# Walking a Helical Minibinder Across the Face of an S4 Domain

The target is an RNA-binding S4 domain-containing protein from Desulfobulbaceae, possibly one domain of a longer chain. The surface covered by the binder centers on a target helix carrying Glu25, Gly32, Glu33, Phe36 and Leu37, together with the loop from Asn26 to Ser30. Arg7, Asp66 and the chain start near Gln3 and Glu4 lie at its edges. It is a mixed surface: greasy at Phe36 and Leu37, acidic at Glu33 and Asp66, and polar at Asn26.

Target sequence: MQQENHRLVTITTSYIELDKLLKRENMVASGGEARFLISQGTALVNGSKEIRKRRKLYPGDTVDFDGVTLHITTSSSCSAQKGLVEQED

The binder is an 80-residue helical minibinder. Its third helix supplied Phe39, Tyr42 and Leu43 against target Phe36, His46 against Leu37, and Arg49 against the acidic residues. Its fourth helix supplied Ser59, Ala60 and Val63, which met Arg7, Asn26 and the Val28-Ala29 stretch.

Starting binder sequence: PNLPFPWDEQDIIETARMIERSPENRAALRRAVREGSMFDRYLVAHPIRKGFRKKGYTSAEAVALTKYVLGMLLARVANQ

The two are predicted to dock like this:
């Protein structure tokens, strides 16, 4: 990582849940660990302690965990983001 | 441990000693072994991972080293 204190996290969905974010970003070894640590108050969302494991995070949200700030951003930047045909997968 | 990044065995030794000096962590290790408690595993894993982060390892590297150190400590308690 270029900046250890700040990390951009790009999502392709409308949101990502807090526990899945921590697992995806290799901040924890498993989803179980993520959920446990969130319940202990180790994560801040937008500067406030968050204990809900399924907290939805949207573009523009920030998460502080283990001294790293994760900035949620989107990869959807096409000129007509609404109305484009989306693939059914 | 067989890991795909450079690591220093002294860092492993120091981190294990830090955990073993803590009565709370030793008690959590014993409960994890005796009762199969996943929460006690997480309680010990967290300070181990933070220790490796402080030593300059990346998040992914710290997770991998933590798995190794935690496994070693649990095995030690199981063999007492």
């Amino acid at each position: 990582m270029q900046q250890e204190n700040h990390r951009l996290v790009t999502i392709t969905t409308s949101y990502i849940e807090l526990d899945k974010l921590l697992k995806r970003e290799n901040m924890v070894a498993s989803g179980g660990e993520a959920r446990f640590l969130i319940s202990q108050g180790t994560a801040l969302v937008n500067g406030s302690k968050e204990i809900r494991k399924r907290r939805k995070l949207y573009p523009g949200d920030t998460v502080d965990f283990d001294g790293v700030t994760l900035h949620i951003t989107t990869s959807s930047s096409c000129s007509a983001q609404k109305g484009l045909v989306e693939q059914e997968d | 441990p067989n890991l795909p990044f450079p690591w220093d065995e002294q860092d492993i030794i120091e981190t294990a000693r830090m955990i073993e000096r803590s009565p709370e962590n030793r008690a959590a290790l014993r409960r994890a072994v005796r009762e199969g408690s996943m929460f006690d595993r997480y309680l010990v894993a967290h300070p181990i991972r933070k220790g490796f982060r402080k030593k300059g390892y990346t998040s992914a590297e710290a997770v991998a080293l933590t798995k190794y150190v935690l496994g070693m400590l649990l095995a030690r308690v199981a063999n007492q």

Structures and outcomes alike come from a structure prediction model, not from measurement, and real binding may differ. Each trial below altered the running best, and a substitution was carried forward only if the altered design ranked higher.

## 1. Trial 1: R49K

The first substitution was R49K, on helix 3 of the binder. Arg49 hydrogen-bonded to the backbone of target Met27 and formed salt bridges with Glu33 and Asp66.

R49K in the binder: likely a far poorer binder than the running best, which stayed as it was. The model found no dependable placement for the variant, so no new contacts can be read. Lysine keeps the positive charge, so charge alone was apparently not enough; arginine's larger, flatter charged group may matter here.

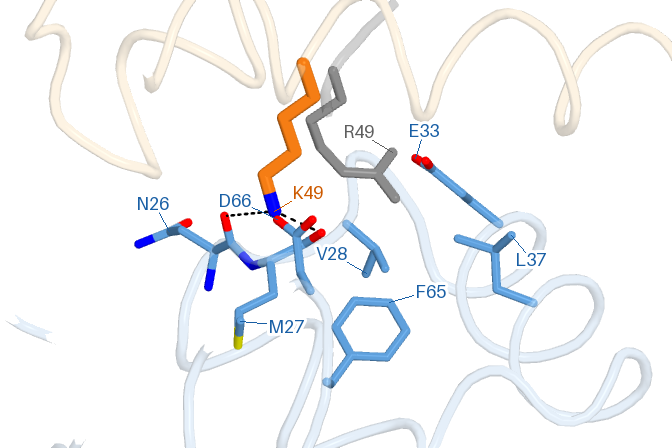
Close-up of R49K, with the old binder side chain in gray, the new one in orange and target residues, including Met27, Glu33 and Asp66, in blue. Dashes in these pictures mark polar contacts in a single prediction; the discussion ignores those that don't recur across predictions.

## 2. Trial 2: T58M

T58M fell in the loop just before helix 4 of the binder. Thr58 had no lasting contact with the target.

With T58M installed, the binder was predicted to prove superior, and the substitution was carried forward. Met58 now rested against target Glu4. A longer, greasier side chain probably reached a part of the target that threonine could not.

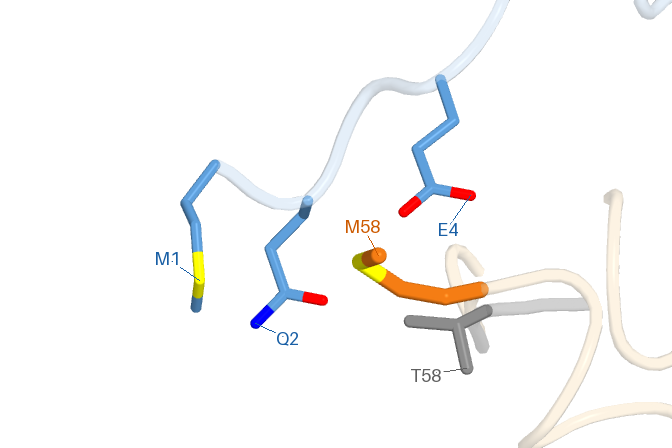
Close-up of T58M in the binder, near target Met1, Gln2 and Glu4.

## 3. Trial 3: V63L

V63L changed a helix 4 residue of the binder. Val63 sat against target Val28 and Ala29.

On this prediction, V63L would make binding much weaker, so valine was kept. The complex had no trustworthy pose, leaving no contacts to compare. Leucine is as greasy as valine, so the trouble may lie in its different size and shape.

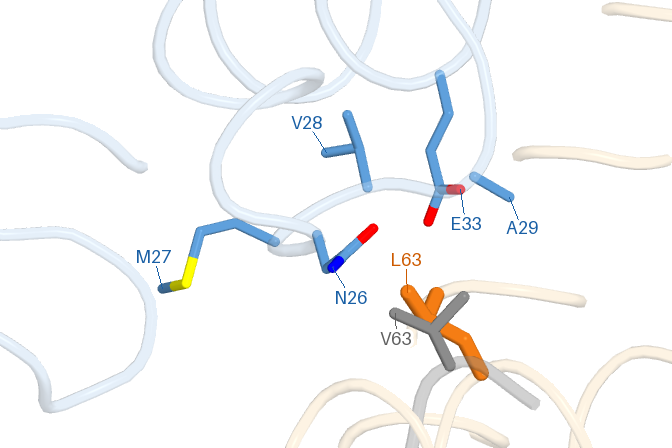
Close-up of V63L in the binder, near target Asn26, Val28 and Ala29.

## 4. Trial 4: S59T

S59T lay near the start of helix 4 of the binder, where Ser59 hydrogen-bonded to target Arg7.

S59T is likely a severe setback, and the running best was unchanged. Again the model could not place the partners with confidence. Threonine retains the hydroxyl group, so its added methyl group is the likelier problem, perhaps because space is tight.

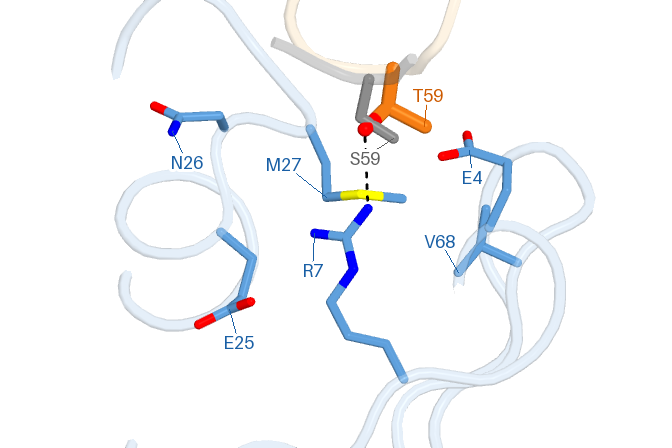
Close-up of S59T in the binder, near target Arg7, Glu25 and Asn26.

## 5. Trial 5: K67W

K67W came further along helix 4 of the binder. Lys67 lay alongside target Ala29.

Against the running best, K67W is predicted to leave the binder a far poorer one, and lysine was retained. No reliable arrangement emerged. Tryptophan is bulky and uncharged, and either the added size or the lost charge could be to blame.

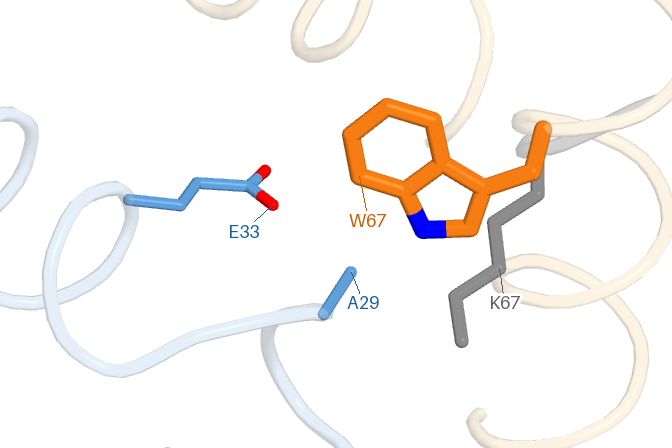
Close-up of K67W in the binder, near target Ala29 and Glu33.

## 6. Trial 6: A60N

A60N replaced a small helix 4 residue of the binder. Ala60 touched target Asn26.

A60N in the binder: likely a poorer binder than the running best, though not drastically so, and it was dropped. Asn60 still met Asn26, so the contact itself survived. The larger, polar side chain may simply suit this spot less well than alanine's small, nonpolar one.

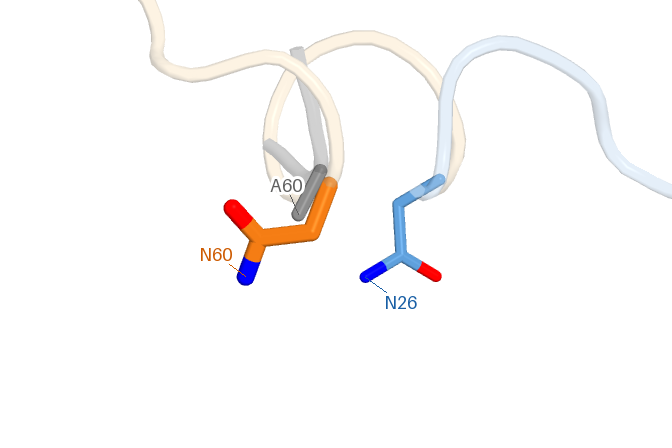
Close-up of A60N in the binder, beside target Asn26.

## 7. Trial 7: H46V

H46V returned to helix 3 of the binder. In the running best, His46 lay against target Leu37 and hydrogen-bonded to Asp66.

With H46V installed, the binder was predicted to prove far inferior, and histidine stayed. The model gave no pose worth interpreting. Valine could still offer Leu37 a greasy surface, but its side chain cannot hydrogen-bond to Asp66, which probably contributed to the loss.

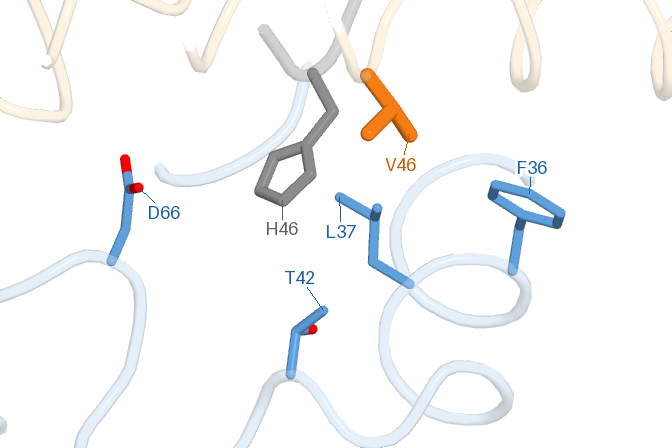
Close-up of H46V in the binder, near target Phe36, Leu37 and Asp66.

## 8. Trial 8: Y42Q

Y42Q was a substitution in the middle of the helix 3 face of the binder. Tyr42 contacted target Gly32, Glu33 and Phe36.

On this prediction, Y42Q would make binding much weaker, and the running best stood. The variant's position on the target was too uncertain to read. Glutamine is polar and lacks an aromatic ring, so it is likely a poor substitute beside Phe36.

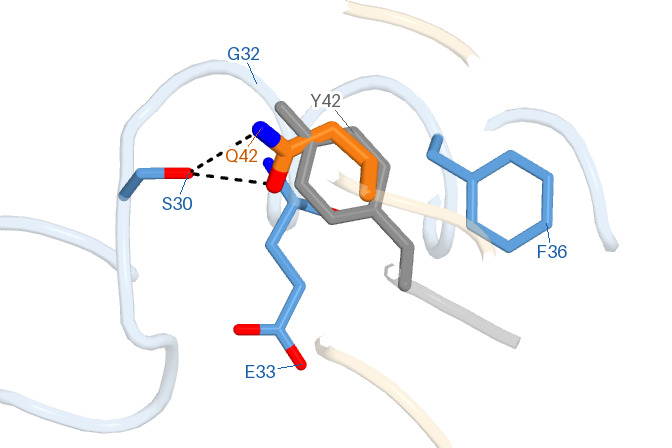
Close-up of Y42Q in the binder, near target Gly32, Glu33 and Phe36.

## 9. Trial 9: R49F

R49F revisited the helix 3 arginine of the binder, with its hydrogen bond to the backbone of target Met27 and its salt bridges to Glu33 and Asp66.

R49F is likely a major setback, and arginine was kept. No confident complex was predicted. Phenylalanine is large but uncharged, so it cannot replace the salt bridges to the two acidic residues, a likely reason for the drop.

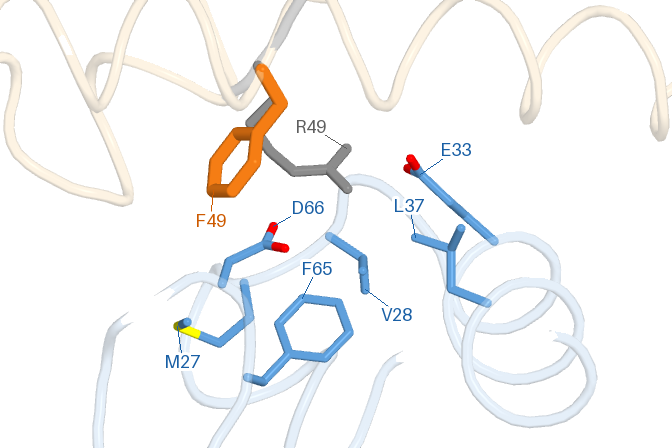
Close-up of R49F in the binder, the variant laid onto the earlier design's pose, near target Met27, Glu33 and Asp66.

## 10. Trial 10: F39D

F39D altered the first contact residue on helix 3 of the binder. Phe39 packed against target Phe36.

Against the running best, F39D is predicted to leave the binder a far better one, and it was carried forward alongside T58M. Asp39 still touched Phe36, while Val63 of the binder gained a contact with target Asn26. These modest differences do not explain so large a gain.

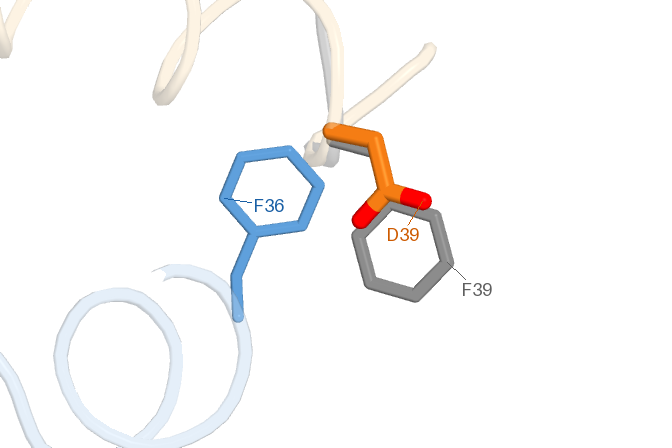
Close-up of F39D in the binder, beside target Phe36.

## 11. Trial 11: M58S

M58S revisited the loop before helix 4 of the binder. In the new running best, Met58 rested on target Gln3.

M58S in the binder: likely on par with the running best, so methionine remained. Ser58 made only a glancing contact with target Glu4, and Val63 of the binder lost its touch on Asn26. The small, polar side chain seems to be tolerated, suggesting that this design depends little on the Met58 contact.

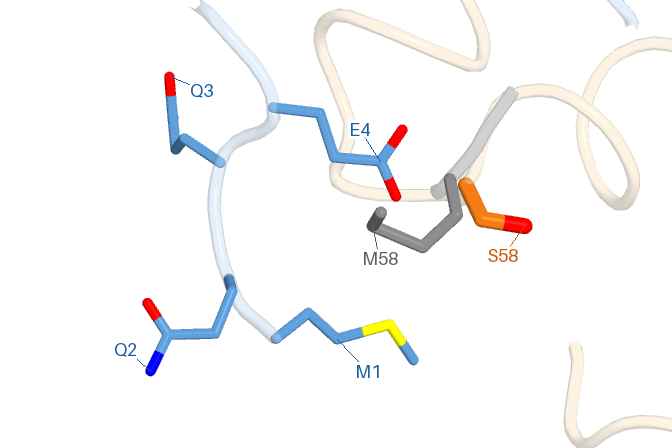
Close-up of M58S in the binder, near target Gln3 and Glu4.

## 12. Trial 12: S59P

S59P affected the helix 4 serine of the binder, which hydrogen-bonded to target Arg7 and also touched Asn26.

With S59P installed, the binder was predicted to prove far inferior, and serine stayed. Pro59 kept the contact with Asn26 but not the hydrogen bond to Arg7, and Val63 of the binder lost Asn26. Proline's side chain has no hydroxyl group, so the missing hydrogen bond is a plausible part of the cost.

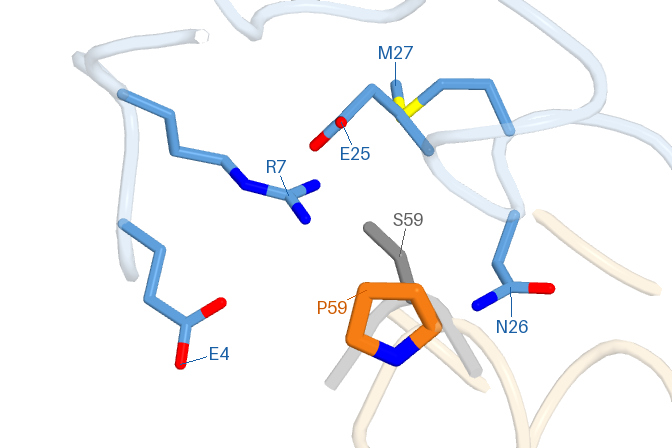
Close-up of S59P in the binder, near target Arg7, Asn26 and Met27.

## 13. Trial 13: M58L

M58L tested another greasy side chain in the binder's loop, where Met58 rested on target Gln3.

On this prediction, M58L would make binding no different, and the running best was left alone. Leu58 had no lasting contact with the target. Losing the Gln3 contact without a clear penalty suggests that it adds little in this design.

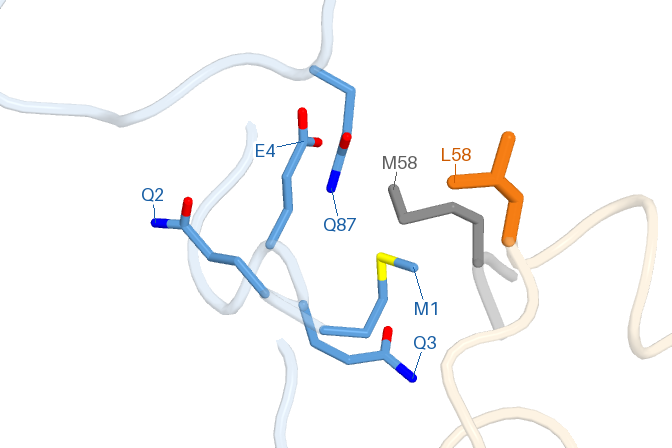
Close-up of M58L in the binder, near target Gln3, Glu4 and Gln87.

## 14. Trial 14: V63I

V63I revisited helix 4 of the binder, where Val63 now touched target Asn26 and Ala29.

V63I is likely a wash, and valine was retained. Ile63 met Asn26, Val28 and Ala29, but elsewhere in the binder Arg49 lost its packing on Met27 and Ala60 its contact with Asn26. Isoleucine branches next to the backbone, as valine does and leucine does not, which may be why it was tolerated.

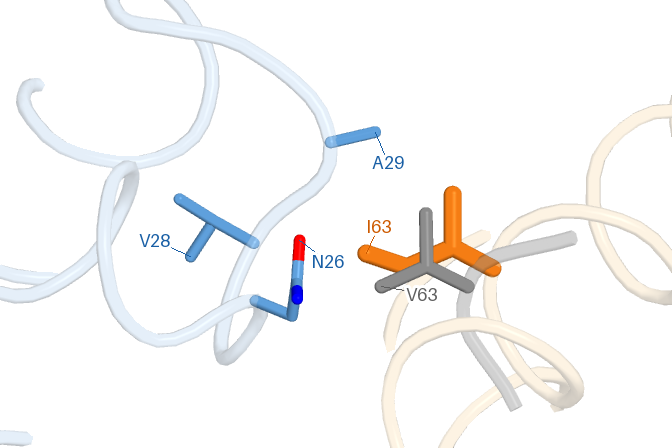
Close-up of V63I in the binder, near target Asn26, Val28 and Ala29.

## 15. Trial 15: Y42F

Y42F removed only the hydroxyl group from the binder's helix 3 tyrosine, which contacted target Gly32, Glu33 and Phe36.

Against the running best, Y42F is predicted to leave the binder essentially unchanged, so tyrosine stayed. Phe42 touched the same three target residues. The aromatic ring therefore seems to matter more here than the hydroxyl.

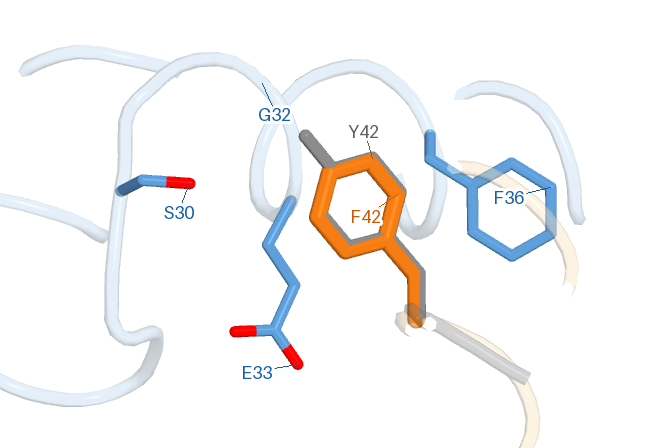
Close-up of Y42F in the binder, near target Gly32, Glu33 and Phe36.

## 16. Trial 16: G56L

G56L put a side chain on a loop glycine of the binder. Gly56 only grazed target Gln3.

G56L in the binder: likely a far poorer binder than the running best, which was kept. Leu56 found no lasting contact, and the whole pose shifted. His46 lost its packing on Asp66, Arg49 its packing on Met27, and Val63 its contact with Asn26. The added bulk may not fit in this loop.

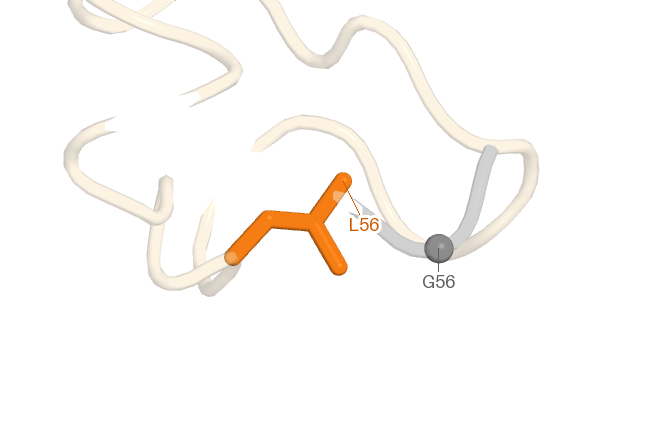
Close-up of G56L in the binder, the old binder laid onto the new pose, with no target residue close enough to be drawn.

## 17. Trial 17: E61L

E61L replaced a charged helix 4 residue of the binder. Glu61 had no steady contact with the target.

With E61L installed, the binder was predicted to prove far inferior, and glutamate stayed. Leu61 had no steady contact either, so the interface offers no explanation for the loss.

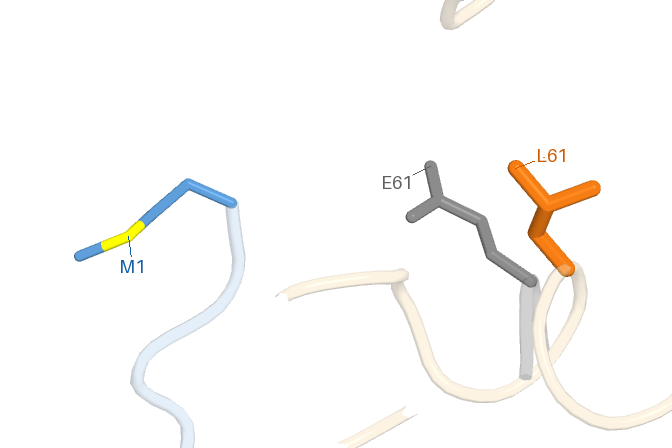
Close-up of E61L in the binder, near target Met1.

## 18. Trial 18: R49E

R49E reversed the charge at the binder's helix 3 arginine. In the running best, Arg49 hydrogen-bonded to the backbone of target Met27, packed on that residue and formed a salt bridge with Glu33.

On this prediction, R49E would make binding much weaker, and arginine was kept. The model offered no dependable pose. A negative side chain facing the acidic Glu33 would be expected to repel it.

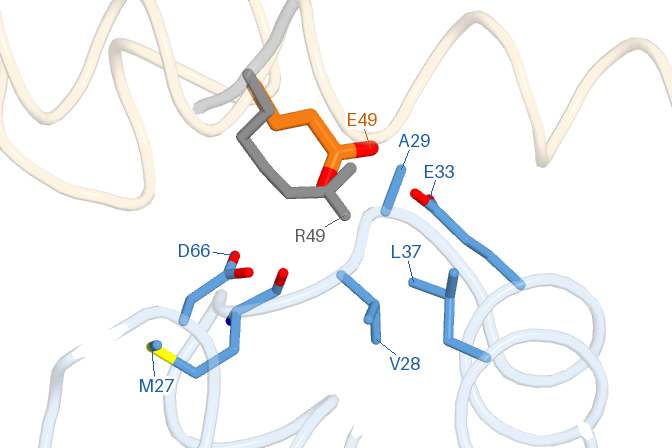
Close-up of R49E in the binder, near target Met27, Glu33 and Asp66.

## The overall best design

The overall best was the design from Trial 10, carrying T58M and F39D. It was predicted to be a far better binder than the start, with a confidently modelled interface.

Final binder sequence: PNLPFPWDEQDIIETARMIERSPENRAALRRAVREGSMDDRYLVAHPIRKGFRKKGYMSAEAVALTKYVLGMLLARVANQ

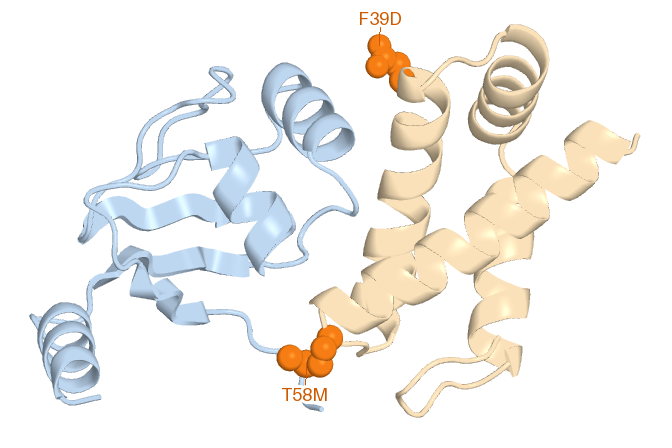
The whole final complex, with the target in pale blue, the binder in pale orange and the side chains that differ from the start, T58M and F39D, as orange spheres.

## What this target wants from a binder

The predictions favor an arginine at binder position 49, facing target Glu33 and the Met27 backbone. Lysine, phenylalanine and glutamate all fared far worse, so neither charge nor bulk alone seems sufficient. At position 42, they favor an aromatic ring against Phe36 and its neighbors: phenylalanine matched tyrosine, while glutamine did not. Histidine at 46, reaching Leu37 and Asp66, looks worth keeping, though only valine was tried instead.

On helix 4, serine at 59 is favored near Arg7; threonine and proline both cost a great deal. Position 60 appears to prefer small alanine beside Asn26. Position 63 suits valine or isoleucine near Ala29, but leucine fared badly, albeit in an earlier background. Tryptophan at 67 is best avoided, as is leucine at 56 or 61, even though those last two positions contribute little direct contact.

Aspartate at 39 brought the largest predicted gain, for reasons the contacts leave open. Position 58 is more forgiving: methionine helped before F39D was present, but serine and leucine performed about equally afterward. The broader lesson is to match the target's acidic, aromatic and tight polar spots individually, and not to assume that more bulk or more grease will help.